Mutating a minibinder against replication factor A protein 3

The binder covered a surface of Agaricomycetes replication factor A protein 3 that ran from an exposed strand edge, past a pair of arginines, to the C-terminal helix and tail. Nothing here was measured: structures and outcomes alike were computed.

Target sequence: MADHVTPRVNFAQHSKFVGRTVRVAGKVKKTNHDQTLVLECSDGGEILAKMSMEHQVDTAFVELIGQVLEPGVLKVRAVISLSDDMDTKILNYVAELWHDPKYESMF

Starting binder: GASREEKLKFLRALEAFAEEINRGKIYPFEGFGEDESPEETRKNLESIYRLEKREIKRLRRKLEREQ

Computed backbone of the complex, before any changes:
């Protein structure tokens, strides 16, 4: 997906974007007392999300928008609520194909 | 490149995801190292998702014109 300033990524992809702002969708696995949470990405890998406030979203699935600080760690700027019945296969399919040159001519 | 069928399958996934985002809520907050207020973050994200929704509609029209 050319020219998007905020690409979508899964766990396998995110480490290529250290220093950049990305969108990561997945399932909230745990919220911690230190304003962090653990997100299970659409491909099963887990990312530590650092928040500047308590996590306020009560849906199991979210899209996080934030900067990749280092592999496995995201500094979150925003959370988008998704439905609790969100299909993980759809989330992962979108993330994978977002970066697939086979689909470049689509755009 | 991808076939028409493969493009249509991807487009359907993009549409489904965009609908989920549209039904959801944006919860912006100030992050470490950011000069951006929560209001600015909300406006930027609304613009990004609005442009993305328009792009998805454009992609559907383009694909429907292909035979």
């Amino acid at each position: 997906m050319a020219d998007h300033v905020t690409p979508r990524v899964n766990f396998a992809q995110h480490s290529k974007f250290v220093g950049r702002t990305v969108r990561v969708a997945g399932k909230v696995k745990k919220t911690n007392h230190d304003q962090t949470l653990v997100l299970e990405c659409s491909d099963g890998g887990e990312i530590l999300a650092k928040m500047s406030m308590e996590h306020q979203v009560d849906t199991a699935f979210v899209e996080l928008i934030g900067q990749v600080l280092e592999p496995g760690v995201l500094k979150v700027r925003a959370v988008i609520s998704l439905s609790d019945d969100m299909d993980t296969k759809i989330l992962n399919y979108v993330a994978e194909l977002w970066h697939d040159p086979k689909y470049e001519s689509m755009f | 490149g991808a076939s028409r069928e493969e493009k249509l399958k991807f487009l359907r996934a993009l549409e489904a995801f965009a609908e989920e985002i549209n039904r959801g809520k944006i919860y912006p907050f100030e992050g470490f190292g950011e000069d951006e207020s929560p209001e600015e973050t909300r406006k930027n994200l609304e613009s990004i998702y609005r442009l993305e929704k328009r792009e998805i509609k454009r992609l559907r029209r383009k694909l429907e014109r292909e035979q």

The binder had two helices with a short strand and loops between them. Each variant was compared with the reference, the best design up to that point, beginning with the starting binder. Mutations always refer to the binder.

The first variant combined A13H and E52K. In the first helix, A13 had packed on target Y93; in the second, E52 had formed salt bridges with target R8 and R23. The model suggested much weaker binding and could not place the binder reliably. A lysine facing two arginines may have been repelled, though the histidine could also have contributed.

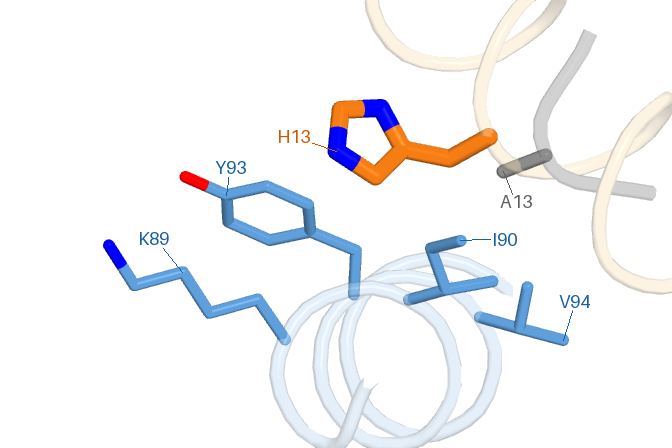
A13H near target I90, Y93 and V94, with the old side chain gray, the new one orange and target residues blue. Throughout, dashed lines are the polar contacts of just the one model drawn; only those that persist from model to model count as bonds in the text.

F17D came with E34Y. F17, in the first helix, had packed on target R8, E63, L82, L91 and V94, while loop residue E34 had no stable partner. The pair was predicted to reduce affinity. D17 formed salt bridges with target R8 and R23, and Y34 lay against target K75. These probably did not repay the lost hydrophobic packing, and E52 also lost its bridge to target R8.

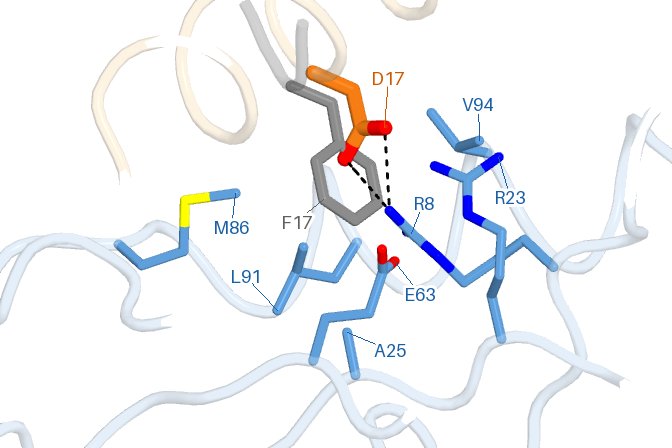
F17D among target R8, R23, E63, L91 and V94.

Next were Y27H, E34L and E36K. Strand residue Y27 had packed on target V57 and V79 and made a backbone hydrogen bond to the latter; of the two loop glutamates, only E36 grazed the target, at R77. Predicted affinity held steady. H27 kept both interactions with target V79, which apparently sufficed, and L34 and K36 found no lasting partners.

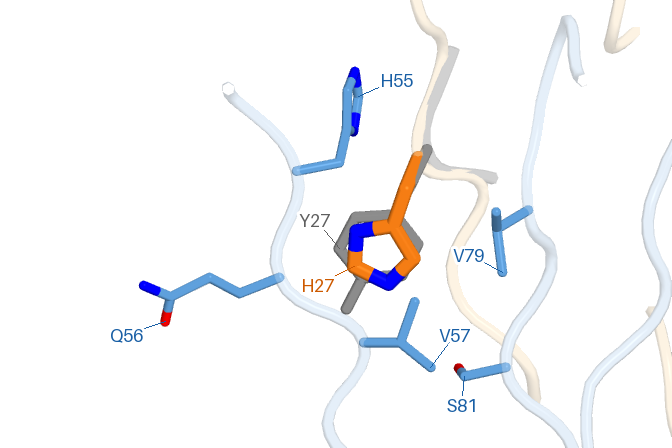
Y27H beside target V57 and V79.

A2M was paired with E52Q. Near the N-terminus, A2 had packed on target K102 and Y103, with a backbone hydrogen bond to K102; E52 had bridged the two arginines. The result was a large predicted loss. M2 touched target K102 and M106 without the backbone bond, and Q52 made only a hydrogen bond to target R23. Bulk at position 2, lost charge at 52, or both could have been responsible.

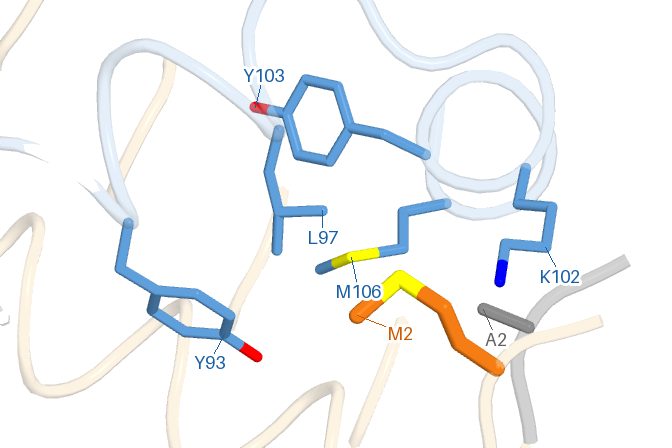
A2M near target K102, Y103 and M106.

A2G and E6K altered A2 again, along with a first-helix glutamate that had formed a salt bridge with target K102 and packed on Y103. Binding was expected to be on par with the reference. G2 lost its contacts and K6 merely brushed target Y93, suggesting that this end of the interface was dispensable.

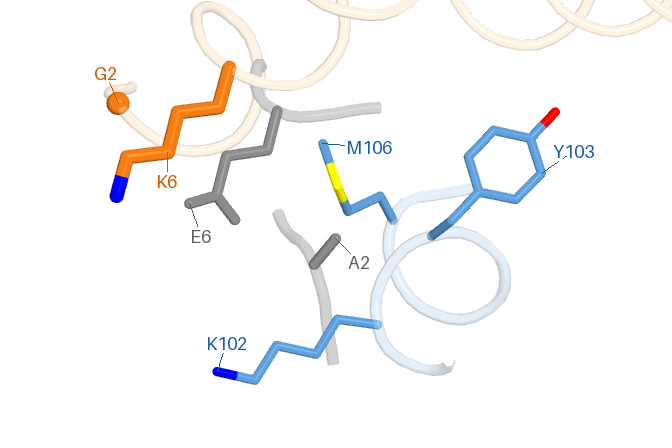
E6K and A2G near target K102, Y103 and M106.

I21K, Y27L and G31K followed. I21, in the first helix, had packed on target E63, I80 and L82, Y27 on target V57 and V79, and loop residue G31 on nothing consistently. After these mutations, modelled binding was greatly reduced and the binder shifted. L27 kept the old contacts and K31 reached target M53. K21 paired with target E63 but sat close to R8 and R23, making charge repulsion a plausible cause.

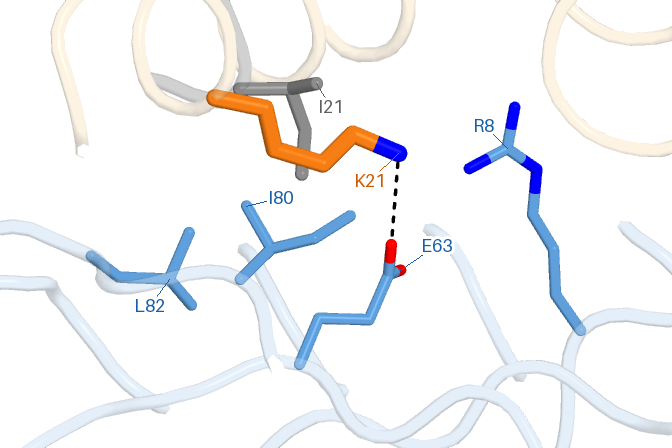
I21K among target R8, E63, I80 and L82.

Another variant carried Y27F, F29P and F32I. Just beyond Y27 and its strand contacts, F29 had packed on target M51, M53, V76, R77 and V79 and bonded to the R77 backbone; F32 had grazed target K75. According to the model, binding likely fell sharply. F27 kept its backbone bond and I32 touched target S52, but P29 made only glancing contacts. Proline lacks both an aromatic ring and a backbone NH, so it was the likeliest cause.

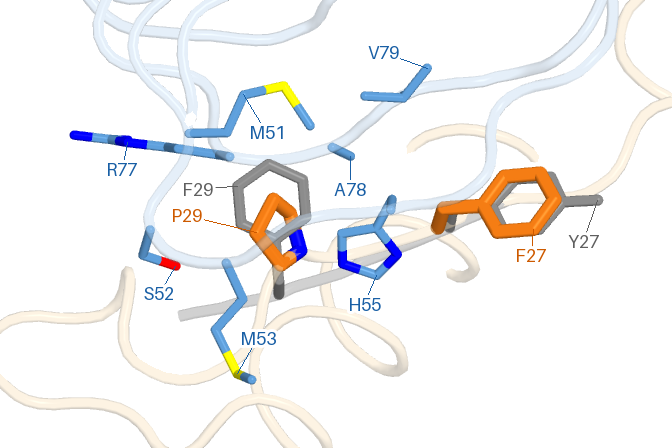
F29P and Y27F beside target M51, M53, R77 and V79.

L11I, E34D and E55T changed a first-helix leucine resting on target M106, the free loop glutamate, and a second-helix residue skimming target F107. The set was predicted to be affinity-neutral. I11 still packed on target M106, while D34 and T55 had no steady contacts, so little of importance seemed to have changed.

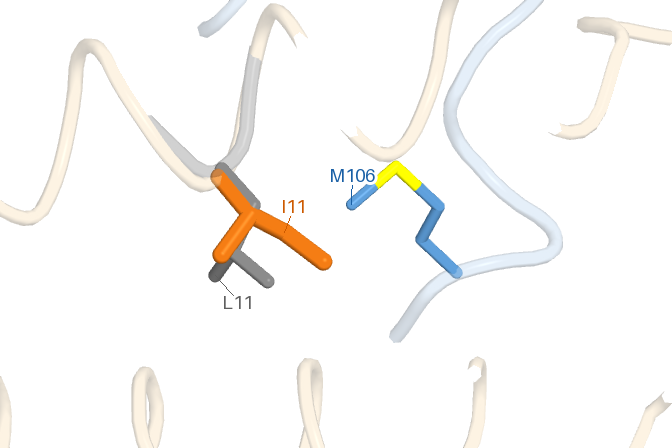
L11I beside target M106.

A13Y and E55L enlarged the alanine on target Y93 and replaced the glutamate near target F107. Computed affinity declined. Y13 packed on target I90 and Y93, and L55 on target A2, V5 and F107. These added contacts did not explain the decline, although both variants with a ring at position 13 fared poorly, hinting at limited room.

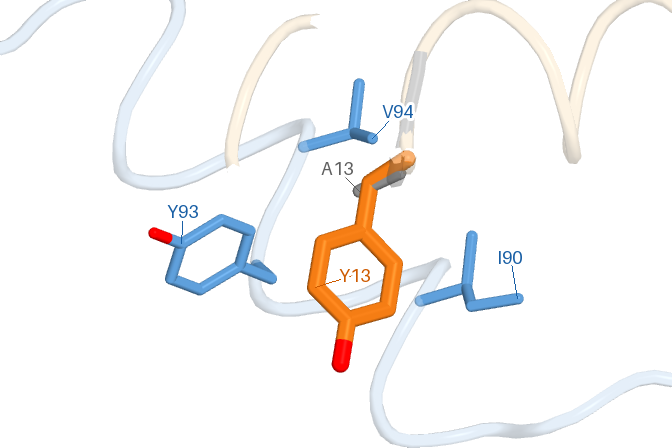
A13Y against target I90, Y93 and V94.

A16I was tried with P28V. A16, in the first helix, had packed on target I90, and strand residue P28 had lightly touched target R77 and A78. This gave a predicted gain, and the variant became the reference. Both new residues kept the same partners, while A13 gained packing on target I90 and F32 on target A78. Isoleucine may have covered target I90 better, or valine may have suited the strand; their effects were not separated.

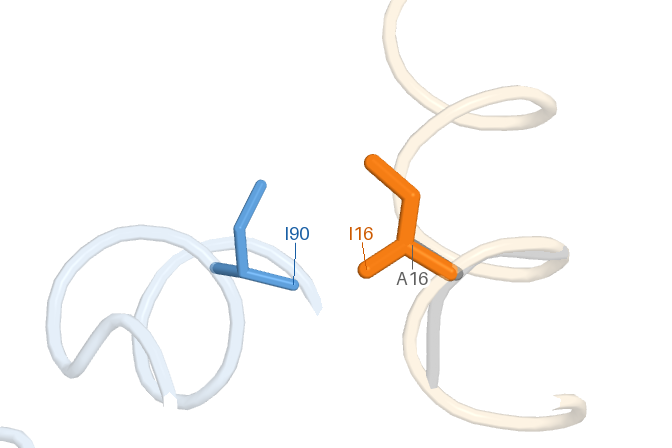
A16I beside target I90.

On that background came F17I and K25N. F17 had spanned target R8, A25, E63, L82, L91 and V94, and loop residue K25 had hydrogen-bonded through its backbone to target S81. Expected binding matched the reference, so neither mutation was kept. I17 packed on target I90, L91 and V94, and N25 added a hydrogen bond to target D58. E20 lost its bonds to target S83, so gains and losses may have cancelled.

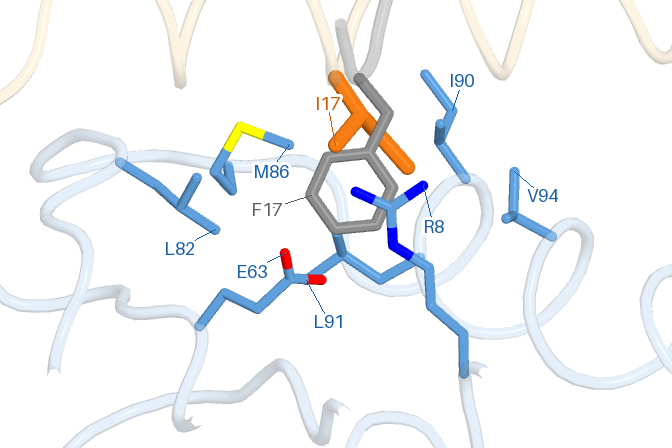
F17I among target L82, I90, L91 and V94.

A2N and Y49F changed the alanine at target K102 and a second-helix tyrosine that had packed on target R23 and I80 and hydrogen-bonded to E63. Predicted binding was essentially unaltered. N2 still packed on target K102 and Y103, and F49 on target I80, suggesting that the tyrosine hydroxyl was expendable.

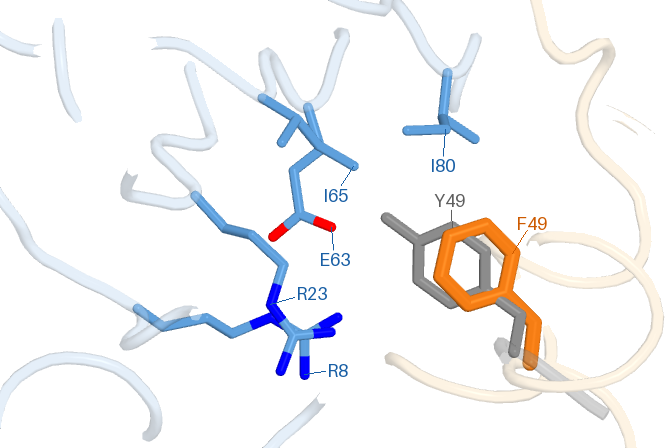
Y49F near target R23, E63 and I80.

L11F, G31T and K62R involved the leucine on target M106, a glycine grazing target R77, and a second-helix lysine at the edge of the target's tail. The model indicated little effect on binding. F11 and T31 kept the same partners and R62 had none, consistent with tolerant, peripheral positions.

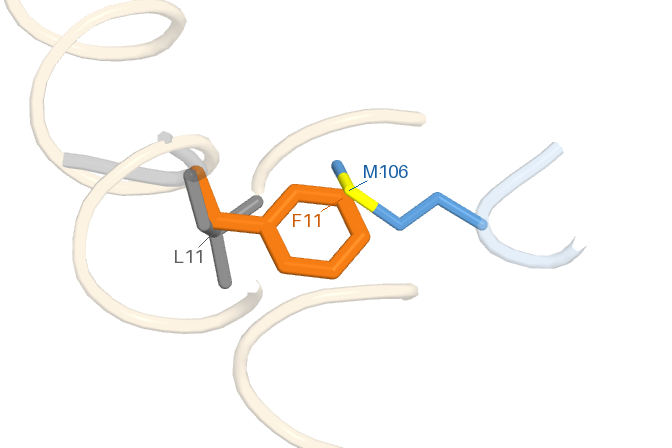
L11F beside target M106.

F10L, F32E and E52F came next. F10, in the first helix, had packed on target Y93, L97, Y103, M106 and F107. F32 had lain on target I65, R77 and A78, and E52 had bridged the arginines. Together the mutations were predicted to reduce affinity greatly. L10 lost target M106 and F107, E32 only brushed target K75, and F52 lay on target W98. Every replacement of E52 had now accompanied a large loss, implicating its charge, though stripping the ring from position 32 could also have hurt.

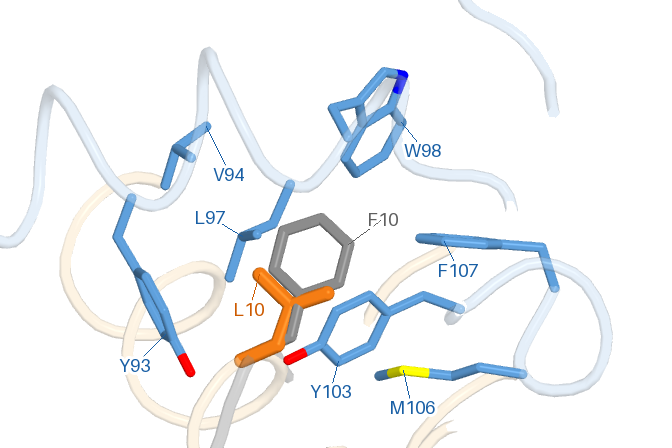
F10L among target Y93, L97, Y103, M106 and F107.

F17I and K25N returned, now with I21A. F17 and K25 still had their contacts around target L91 and S81, and I21 had packed on target E63, I80 and L82. Predicted affinity improved, and this variant became the reference. I17 packed on target L91 and V94, N25 bonded to target D58, and A21 hardly touched the target. Because the other two mutations had been neutral together, I21A made the difference in this background. The smaller side chain may have let the helix settle, as L14 gained contact with target W98.

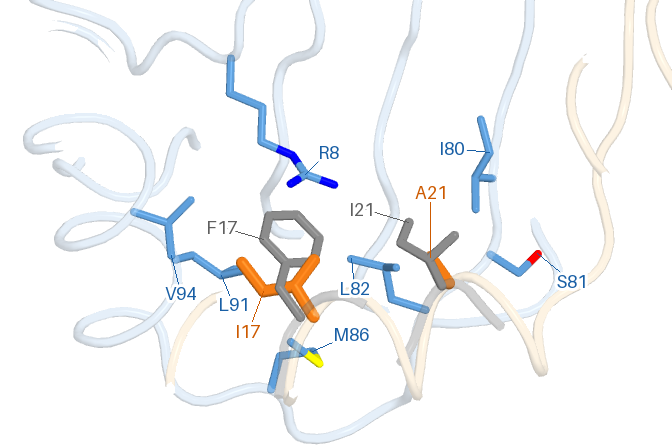
F17I and I21A near target I80, L82, L91 and V94.

A2F, I26W and L59Y enlarged residues that had touched target K102 and Y103, the target strand at I80, and the tail at F107, respectively. The prediction was a large loss. F2 spread across the target from L97 to M106 but lost its backbone bond, W26 stayed on target I80, and Y59 bonded to the target M106 backbone. Crowding was possible, as with A2M, but the contacts identified no single cause.

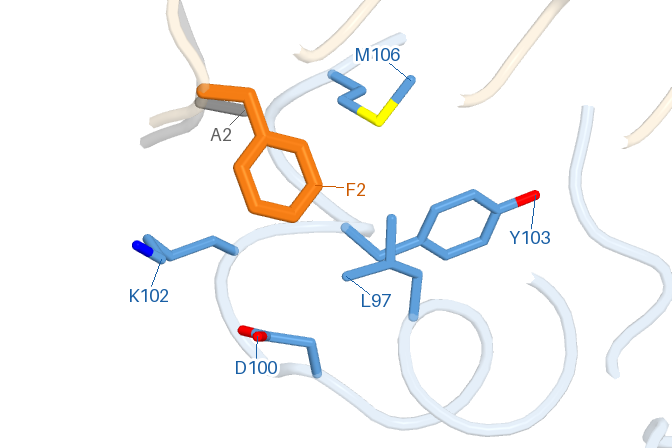
A2F against target L97, K102, Y103 and M106.

L14F, Y27F and F29Y followed. L14, in the first helix, had packed on target V94, W98 and F107, Y27 now on target H55, and F29 in its pocket around target M51 and V76. Binding was expected to be weaker than for the reference. F14 kept the same partners, F27 moved to target M53, and Y29 lost only target H55. Such small shifts left the result unexplained, though extra bulk at 14 or a hydroxyl at 29 may have fitted poorly.

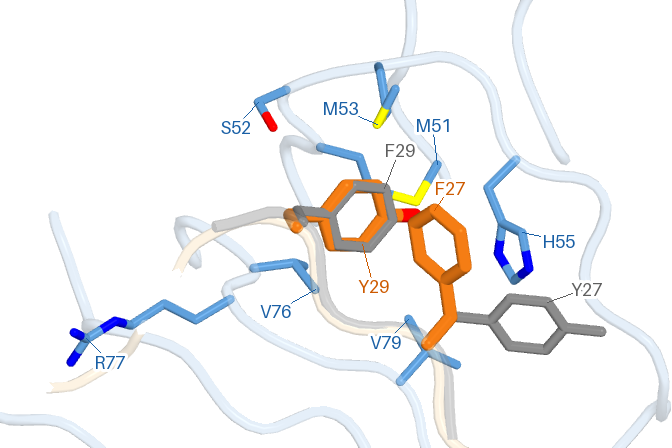
F29Y and Y27F beside target M51, M53, H55 and V79.

L11Y and Y49Q replaced the leucine now touching target M106 and F107 and the tyrosine contacting target E63 and I80. Modelled binding was reduced. Y11 retained only target M106, and Q49 scarcely reached target I80. Since phenylalanine had been tolerated at both positions, losing the ring at 49 seemed the likelier cause.

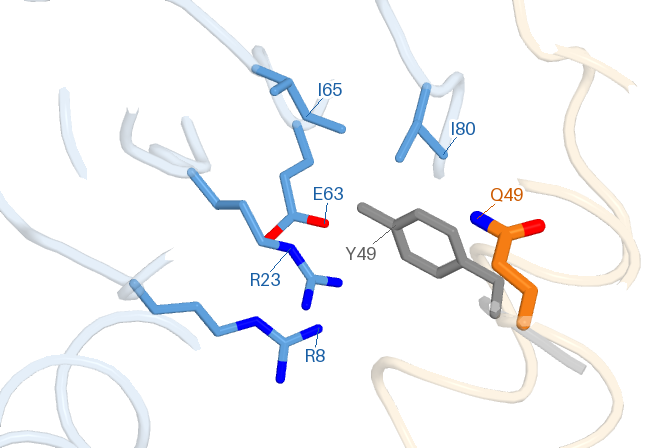
Y49Q near target R23, E63 and I80.

F10L, L11N and L59F changed three residues facing the target's helix and tail: F10 had touched Y93, V94, L97, Y103 and M106, L11 had touched M106 and F107, and L59 only F107. The model suggested little change in binding. L10 kept all those partners and added target F107, N11 only grazed target M106, and F59 packed on it. Leucine could apparently serve at position 10, pointing to F32E or E52F as the source of the earlier loss.

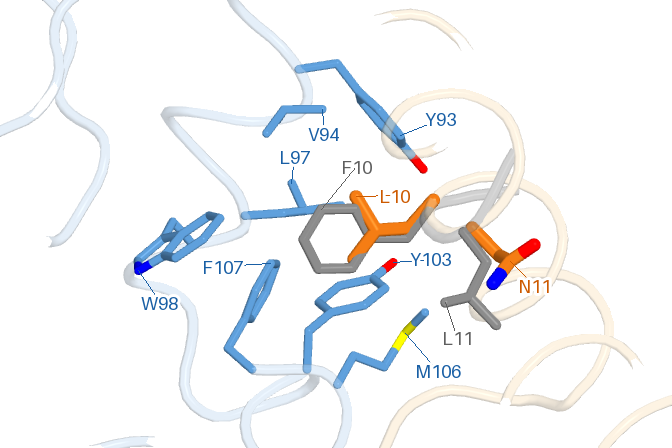
F10L and L11N near target Y93, L97, Y103, M106 and F107.

The best design overall carried A16I, F17I, I21A, K25N and P28V. It had a confidently modelled interface and was predicted to bind far better than the starting binder.

Final binder: GASREEKLKFLRALEIIAEEANRGNIYVFEGFGEDESPEETRKNLESIYRLEKREIKRLRRKLEREQ

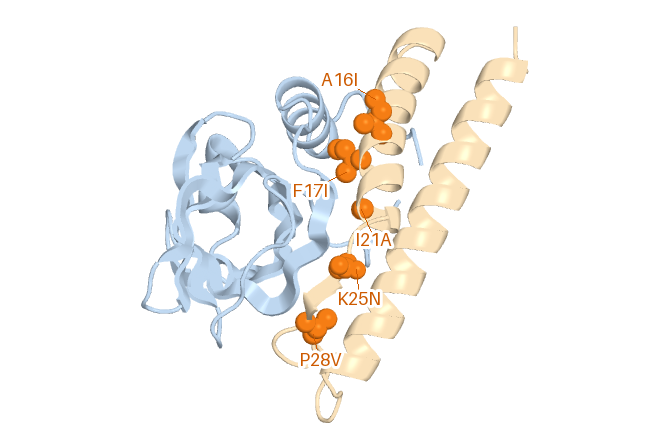
The final complex, with the target pale blue, the binder pale orange and side chains that differ from the start as orange spheres.

Although most mutations were tested only in groups, the predictions favored a consistent arrangement. Hydrophobic side chains at binder positions 10, 14 and 17 covered the target's helix and tail, with small alanines at 13 and, alongside I17 and N25, at 21. Binder positions 25, 27 and 29 paired through their backbones with target S81, V79 and R77, supported by phenylalanines at 29 and 32. Position 49 favored an aromatic ring on target I80, and 52 a glutamate facing target R23. Positions 6, 11 and 34 were fairly tolerant. The predictions argued against positive charge near target R8 and R23, aspartate at binder position 17, proline at 29, and bulky residues at 2 or 13.